This site is a chemical patchwork. Acidic and basic side chains sit close to greasy ones, and strands and loops offer backbone groups that can hydrogen bond. A binder must bury its hydrophobic side chains, pair its charges correctly and bring its own backbone close enough to bond, all at once.

The target is a GAF domain-containing protein from Burkholderiales, and the binder is an antibody Fv. Every structure and every outcome here was computed, not measured at the bench; whether any of these designs really binds is unknown.

Target sequence: MPPSHEFMSELRAAADVLAGPEGLTRYRQLVAEALYRRFQCSMASLWLLREAPAGRFLECVAAFSENPELNAAGTELHEKDFQVYFDTLIRTKVYNSPDAQEDPHLAGLKDSYLLPQGVRALLDVAFQINGQPLGVLCIEQRETPRIWSKVDEVDLRNAASVIGISIARHRNDEQQTSVA

Starting design, heavy chain (H:) and light chain (L:): VH: QVQLVQSGGEVKKPGASVKVSCKASGYTFDSFYLSWVRQAPGQGLEWMGWILYGSGYTNYEQKFQGRVTMTTDTSTGTAYMELRSLTSDDTAVYYCAREKGFIGTSLNGRIMEVWGQGTTVTVSS VL: DIQLTQSPDSLAVSLGERATINCKSSQSLLDKDSKRNLLAWYQQKPGQPPKLLIYWASTRASGVPDRFSGSGSGTDFTLTISSLQAEDVAVYYCQQYLQLPRTFGGGTKVDIK

Here is the predicted structure of the unmutated complex.
Amino acid sequence: MPPSHEFMSELRAAADVLAGPEGLTRYRQLVAEALYRRFQCSMASLWLLREAPAGRFLECVAAFSENPELNAAGTELHEKDFQVYFDTLIRTKVYNSPDAQEDPHLAGLKDSYLLPQGVRALLDVAFQINGQPLGVLCIEQRETPRIWSKVDEVDLRNAASVIGISIARHRNDEQQTSVA
Amino acid sequence: QVQLVQSGGEVKKPGASVKVSCKASGYTFDSFYLSWVRQAPGQGLEWMGWILYGSGYTNYEQKFQGRVTMTTDTSTGTAYMELRSLTSDDTAVYYCAREKGFIGTSLNGRIMEVWGQGTTVTVSS
Amino acid sequence: DIQLTQSPDSLAVSLGERATINCKSSQSLLDKDSKRNLLAWYQQKPGQPPKLLIYWASTRASGVPDRFSGSGSGTDFTLTISSLQAEDVAVYYCQQYLQLPRTFGGGTKVDIK
């Protein structure tokens, strides 16, 4: 498990790719890999908030999974189907669940995701630009419950801040209206 | 929005190989599962396998195991499918298709939402 | 492997009339955890790639007209075009995505009578 300073250094270095070709996609993948290594989890994933006439949803735009057949890339989580989870994460910015299958706030995910995928713990942090929700960093652990330390929470919250700033700079530099 | 643009049609002799490309366009290309599907003239659709774009992890249908190689090049946003030891039975249109999933269904339960225009491969002696 | 059998192989329907296409699976397509049937329907016009119409057996994909509906569960599924339009002339395929390998039905060609 890399120390916090190696993790943060890796995240800052990853932002350098934003200037290059396919920069945003490459950055998202490097972020997912860095999270996976730092937390030594079953899957680390990056989700972006999308809005559509039918409602809001989170789209997984990058993930790194110990089992590549169980990777969340290209998967959507719709607010209308998981409203309690969605509201909690947006309001509190952090969702720490050391025993996810017994967590009453995740009851809507239990039968459809947690049990079939064997997910036992979650650590999620929302990231934002200028106070607007932009996405979620998700750390999940399969097979056994896992207590997330305060250092784990701080590192993931710091990662969310760095990612939000880096994306904001990229959007300004490209002069694009890209709501991710 | 994502569009998938495939390479042009090819004519091959039996025993040769073909390599079809599939490139995303529209906006920044994300990580996703990409399926390859073929359709012989006047026939139905046949799934060949998928590749997890970015990681390069693949799952090939048993019929094609040993003859097919799927790859990606993240620097160009391009995926490739190579089919070797061609026979006339391999004459078909080859499609790439981006898979999409939903939380609330198994992660393996992904649909093919966005399709490339198809690449015609003709194998003639 | 899960086998899908479509019927009929072809049908001709007068404009504005109902077209009904059946798909039978060799195994249940019900995902017990989500309670969803992992069956999709595609439309393919000549010279074009398949276009997703229906997923989860009965949910219309974005932009698909209301005249297309899907129904059924377990092993028996139906695609209905309530009022056939000229642009609906195509081949229709069912597809299971419960497990690998992905498999398709043999197709049903729909023509105007």

Residues are numbered sequentially along each chain, not by an antibody scheme. In the starting model, CDR-H3 did much of the work. H:Ile103 and H:Leu107 packed among target residues including Leu77, Phe82 and Tyr113, while H:Lys100 and H:Arg98 formed salt bridges with target Glu76 and Glu59. In CDR-H1, H:Asp30 paired with target Arg28 and Arg50. Each design below was compared with the reference, the best design up to that point.

## Design 1: H:Lys100Gly

This substitution removed a long, positively charged side chain from CDR-H3. H:Lys100 had packed on target Glu76 and formed a salt bridge with it. The modelled interface deteriorated severely, and the starting design remained the reference. The model gave no dependable placement for the variant, so its contacts cannot be read. A likely reason is that glycine left the negative charge of Glu76 without its partner.

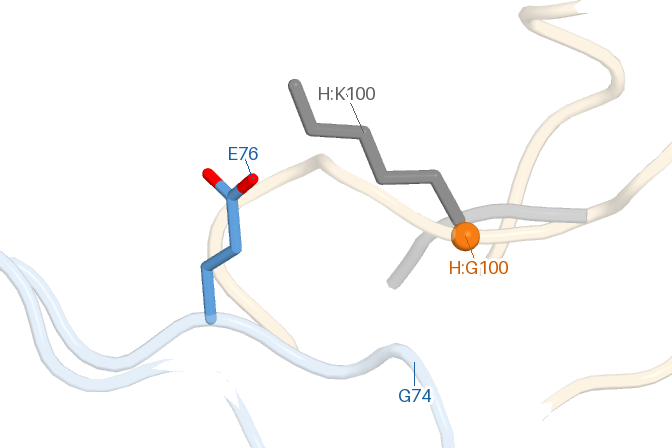
Close-up of H:Lys100Gly laid onto the earlier design's pose, with the old side chain gray, the new residue orange and target Gly74 and Glu76 blue. Dashes in these pictures mark polar contacts in a single prediction; only those that persist from model to model count as bonds in the text.

## Design 2: H:Gly101Lys

The next residue along CDR-H3 had no side chain to offer, but its backbone hydrogen bonded with the backbone of target Gly74 and Glu76. Lysine put a long, charged chain there. A large predicted loss followed, and the reference did not change. Again no reliable pose emerged. The bulk of lysine may have been hard to fit where two backbones run so close together.

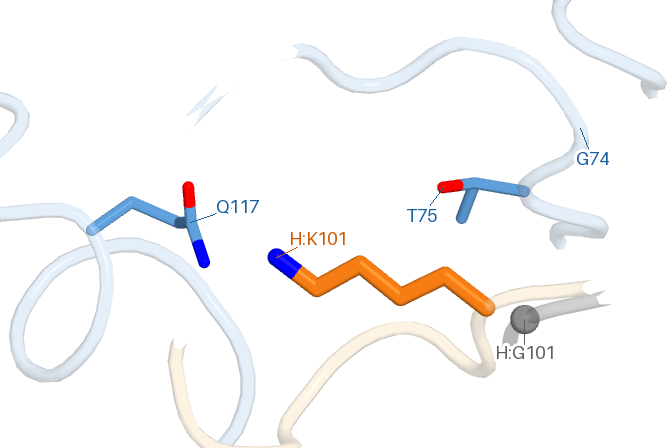
Close-up of H:Gly101Lys near target Gly74, Thr75 and Gln117.

## Design 3: H:Tyr33Phe

H:Tyr33, in CDR-H1, packed on target Asn71, and its side chain hydrogen bonded to the backbone of target Pro68 and Asn71. Phenylalanine keeps the ring but lacks the hydroxyl. The modelled interaction was essentially unchanged, so the substitution was not carried forward. The packing on Asn71 survived and the two hydrogen bonds went. Elsewhere, H:Ser31, H:Tyr57 and H:Arg110 gained hydrogen bonds, while H:Trp50 lost its packing on target Glu69. These new bonds may have offset the missing ones.

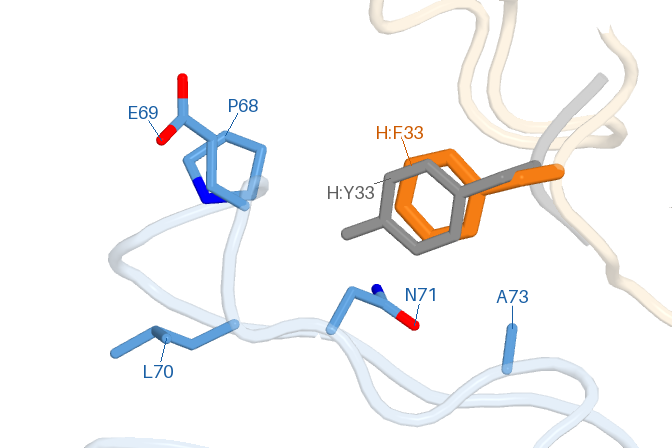
Close-up of H:Tyr33Phe near target Pro68, Glu69, Leu70, Asn71 and Ala73.

## Design 4: H:Ile103Ala

H:Ile103 sat in the greasiest part of the site, packing on target Trp47, Thr75, Leu77, Phe82 and Tyr113, while its backbone bonded with that of Glu76. Alanine retains only a methyl group. The predicted loss was large, and the reference stood. No trustworthy placement was obtained for the variant. The probable cause is lost hydrophobic contact, since alanine is too small to fill the space isoleucine had occupied.

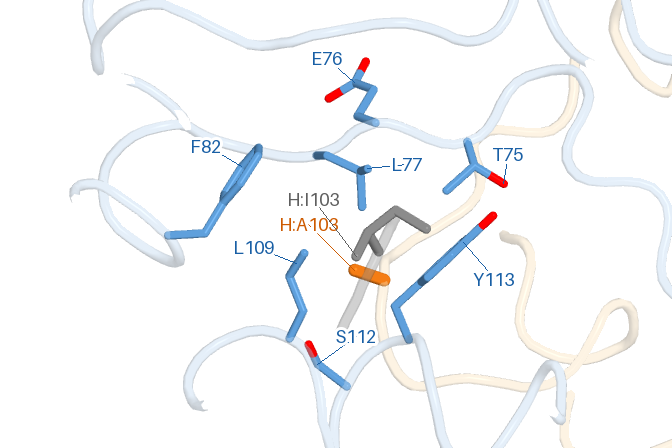
Close-up of H:Ile103Ala near target Thr75, Glu76, Leu77, Phe82, Leu109, Ser112 and Tyr113.

## Design 5: H:Gly104Ala

This CDR-H3 glycine made only slight contact with target Phe82 and Ser112. The substitution added a single methyl group. Even so, the modelled interface became far weaker, and the reference was kept. With no dependable pose to inspect, the contacts do not explain the result. One possibility is that this tight spot has no room for a side chain, even the smallest.

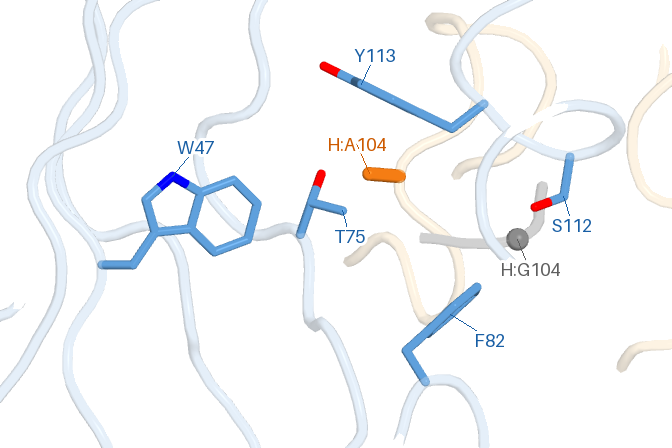
Close-up of H:Gly104Ala laid onto the earlier design's pose, with target Trp47, Thr75, Phe82, Ser112 and Tyr113.

## Design 6: H:Tyr57Asp

H:Tyr57, in CDR-H2, packed on target Pro68. Aspartate is smaller and negatively charged, and it gives up the aromatic ring. The modelled interaction got plainly stronger, so H:Tyr57Asp was carried forward into a new reference. Aspartate still packed on Pro68. H:Trp50 now packed there too, and the side chain of H:Arg110 gained a hydrogen bond to the backbone of target Glu69. The smaller residue may have left more room for H:Trp50 to reach the proline.

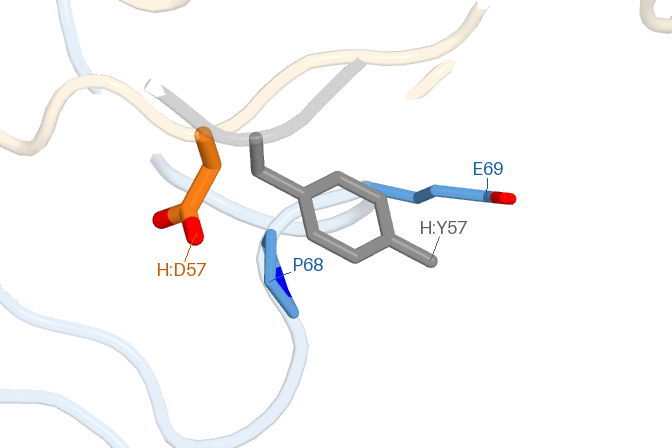
Close-up of H:Tyr57Asp near target Pro68 and Glu69.

## Design 7: H:Leu107Gly

In the new reference, H:Leu107 of CDR-H3 packed on target Leu70, Ala72, Thr75, Tyr113 and Gln117. Glycine removed the whole side chain. There was a large predicted loss, and the reference stayed as it was. Only faint contact remained, with Glu69, Leu70 and Gln117. H:Phe29 gained packing on target Thr25, but H:Arg110 lost its hydrogen bond to Glu69. The main cause was probably the loss of leucine's hydrophobic surface.

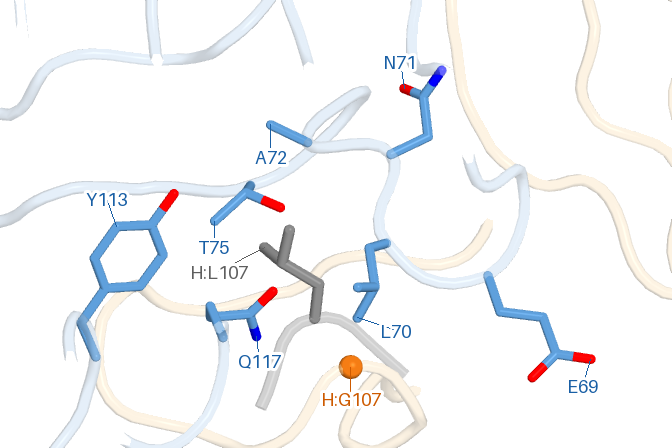
Close-up of H:Leu107Gly near target Glu69, Leu70, Asn71, Ala72, Thr75, Tyr113 and Gln117.

## Design 8: H:Gly54Ser

H:Gly54, in CDR-H2, lay at the margin of the interface, just grazing target Gln29. Serine added a small polar side chain. The modelled interface deteriorated sharply, and the substitution was dropped. No reliable pose was found, and such slight earlier contact does not account for so large an effect. Perhaps the loop depends on the flexibility of glycine, but the model cannot show this.

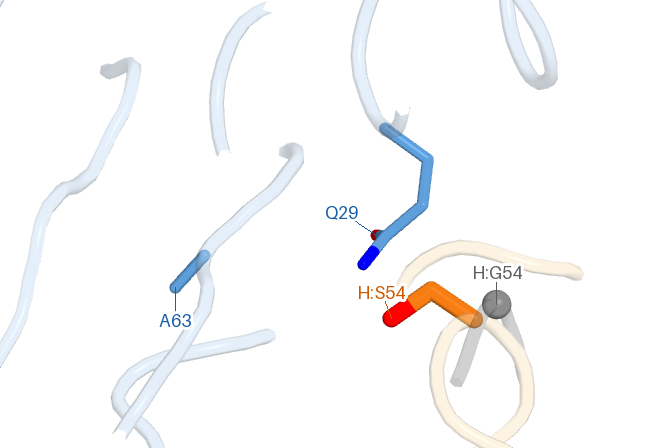
Close-up of H:Gly54Ser laid onto the earlier design's pose, with target Gln29 and Ala63.

## Design 9: H:Phe102Ala

H:Phe102, in CDR-H3, packed its ring on target Glu76 and His78. Alanine removed that ring. The modelled interaction became much weaker, and the reference was retained. The variant had no dependable placement. Lost contact area is the likeliest reason, as a methyl group cannot cover what a phenyl ring covers.

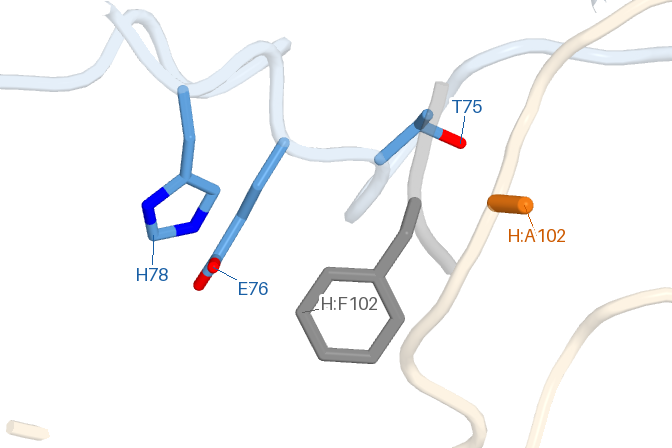
Close-up of H:Phe102Ala laid onto the earlier design's pose, with target Thr75, Glu76 and His78.

## Design 10: H:Ile103Val

This design returned to the position tested with alanine. In the reference, H:Ile103 still packed on target Trp47, Thr75, Leu77, Phe82 and Tyr113. Valine has the same branched, greasy character but is one carbon shorter. The result was a clear predicted loss, though a smaller one than alanine's, and isoleucine stayed. Valine kept the backbone bond with Glu76 and the packing on Leu77, Phe82 and Tyr113, but no longer packed on Trp47 or Thr75. H:Phe29 also lost its packing on target Glu22. Together, the two variants suggest that side-chain size matters here.

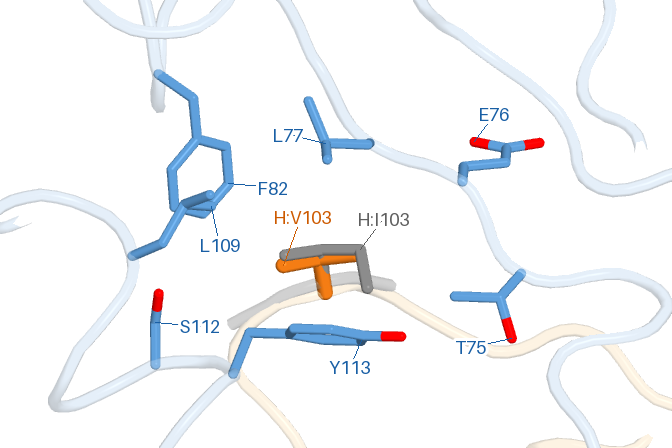
Close-up of H:Ile103Val near target Thr75, Glu76, Leu77, Phe82, Leu109, Ser112 and Tyr113.

## Design 11: L:Asp33Leu

L:Asp33, in CDR-L1, packed on target Pro116. Leucine exchanged its charge for a greasy side chain of similar size. The modelled interface deteriorated badly, and aspartate was kept. Yet leucine also packed on Pro116, and the only other listed change was that H:Asp30 moved away from the like charge of target Glu59, which should not hurt. The contacts therefore leave this loss unexplained.

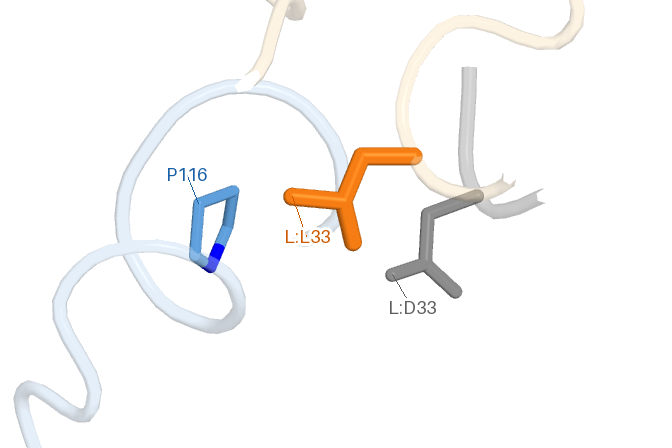
Close-up of L:Asp33Leu, with the old binder laid onto the new pose and target Pro116 shown.

## Design 12: H:Phe29Gly

H:Phe29, in CDR-H1, packed on target Glu22, and its backbone hydrogen bonded to target Thr25. Glycine removed the ring but kept the backbone. This brought a plain predicted gain, and H:Phe29Gly joined H:Tyr57Asp in the reference. The glycine backbone bonded to both Thr25 and Arg28, and H:Thr74 now packed on Thr25. H:Ile103 lost its packing on target Trp47. A greasy ring against a charged glutamate was probably a poor match, so little was given up with it.

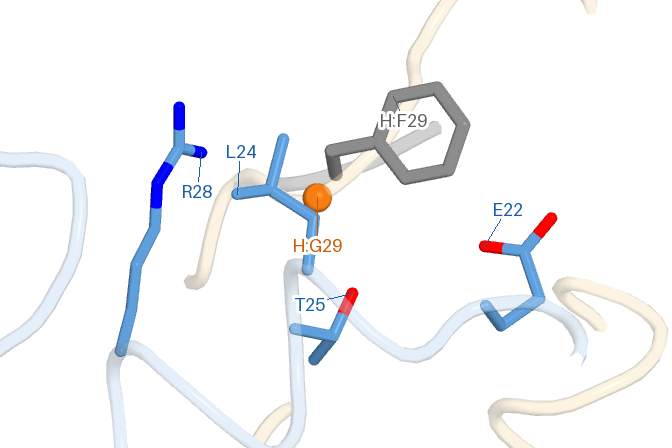
Close-up of H:Phe29Gly near target Glu22, Leu24, Thr25 and Arg28.

## Design 13: H:Phe32Tyr

H:Phe32, also in CDR-H1, made only marginal contact with target Ala73. Tyrosine added a hydroxyl to the same ring. The modelled interaction was about as strong as before, and the reference was left alone. Tyrosine touched Ala73 just as lightly. Elsewhere, H:Ser31 and H:Tyr33 gained hydrogen bonds and H:Asn108 packed on target Glu69, while H:Asn59 lost its hydrogen bond to Glu69 and H:Arg98 its salt bridge with Glu59. These shifts may roughly have cancelled.

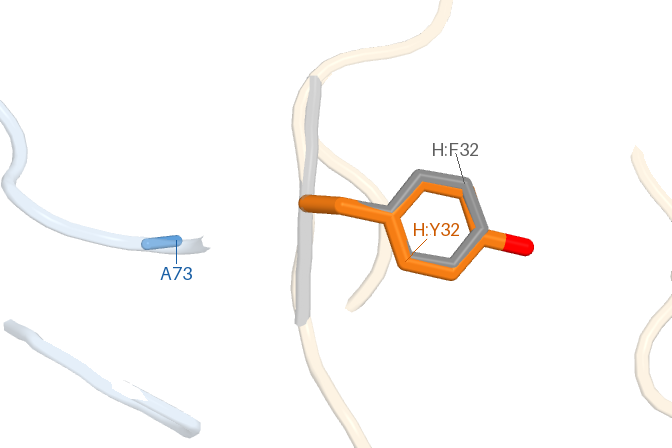
Close-up of H:Phe32Tyr near target Ala73.

## Design 14: H:Gly54Asp

The CDR-H2 glycine was tested again, this time with a negatively charged side chain. In the reference it only skimmed target Thr25 and Gln29. The predicted loss was large, and glycine remained. As with serine, no trustworthy pose resulted. Since a neutral and a charged residue both failed in the model, charge alone is an unlikely cause; any side chain may be unwelcome here.

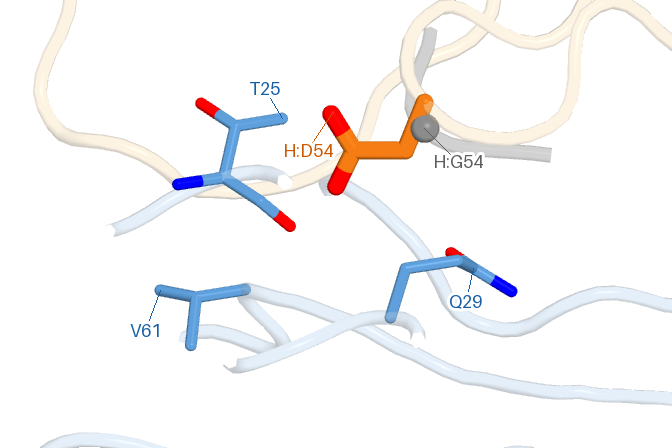
Close-up of H:Gly54Asp laid onto the earlier design's pose, with target Thr25, Gln29 and Val61.

## Design 15: H:Lys100Arg

H:Lys100 still packed on target Glu76 and formed a salt bridge with it. Arginine kept the positive charge on a larger head group. The modelled interface neither improved nor deteriorated noticeably, so lysine stayed. Arginine held Glu76, added a salt bridge with target Glu59 and bonded to the backbone of Gly74. Elsewhere, H:Asn59 lost its hydrogen bond to Glu69. Keeping the charge seems to have been enough, and the extra contacts brought no visible benefit.

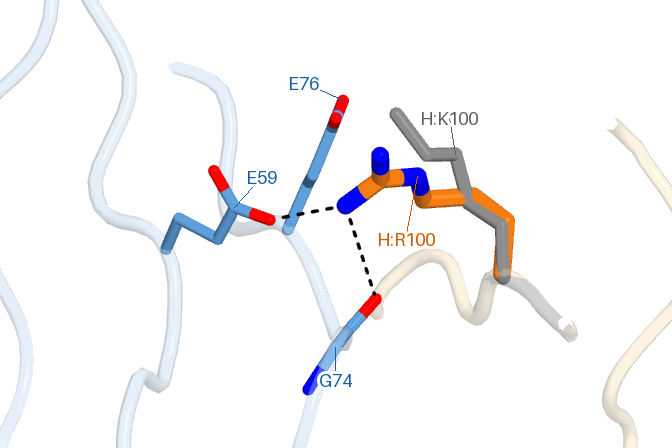
Close-up of H:Lys100Arg near target Glu59, Gly74 and Glu76.

## The best design and what the site wants

The best design was the starting antibody with H:Tyr57Asp and H:Phe29Gly, and its modelled interaction was far stronger than the starting design's.

Final design, heavy and light chains: VH: QVQLVQSGGEVKKPGASVKVSCKASGYTGDSFYLSWVRQAPGQGLEWMGWILYGSGDTNYEQKFQGRVTMTTDTSTGTAYMELRSLTSDDTAVYYCAREKGFIGTSLNGRIMEVWGQGTTVTVSS VL: DIQLTQSPDSLAVSLGERATINCKSSQSLLDKDSKRNLLAWYQQKPGQPPKLLIYWASTRASGVPDRFSGSGSGTDFTLTISSLQAEDVAVYYCQQYLQLPRTFGGGTKVDIK

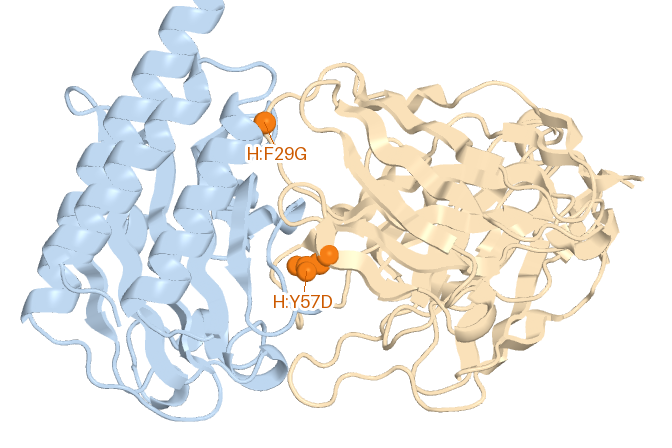
The whole final complex, with the target pale blue, the binder pale orange and the side chains that differ from the starting design shown as orange spheres.

The predictions favor a binder whose CDR-H3 carries the interface. Position H:103 wants a greasy side chain as large as isoleucine, because valine was worse and alanine worse still. H:107 wants a bulky hydrophobic residue and H:102 a large one, though each was tested only by removing the side chain. H:100 needs a positive charge to meet target Glu76, and lysine and arginine served equally well.

Glycine is favored at H:101, H:104 and H:54, where every side chain tried brought a large predicted loss. At the edges, less proved better: aspartate beat tyrosine at H:57, and glycine beat phenylalanine at H:29. Positions H:32 and H:33 accepted either phenylalanine or tyrosine. L:Asp33 is best left alone, at least in preference to leucine, for reasons the contacts do not reveal.

The things to avoid, then, are trimming the greasy core of CDR-H3, removing the charge that faces Glu76, and adding side chains to its close-fitting glycines.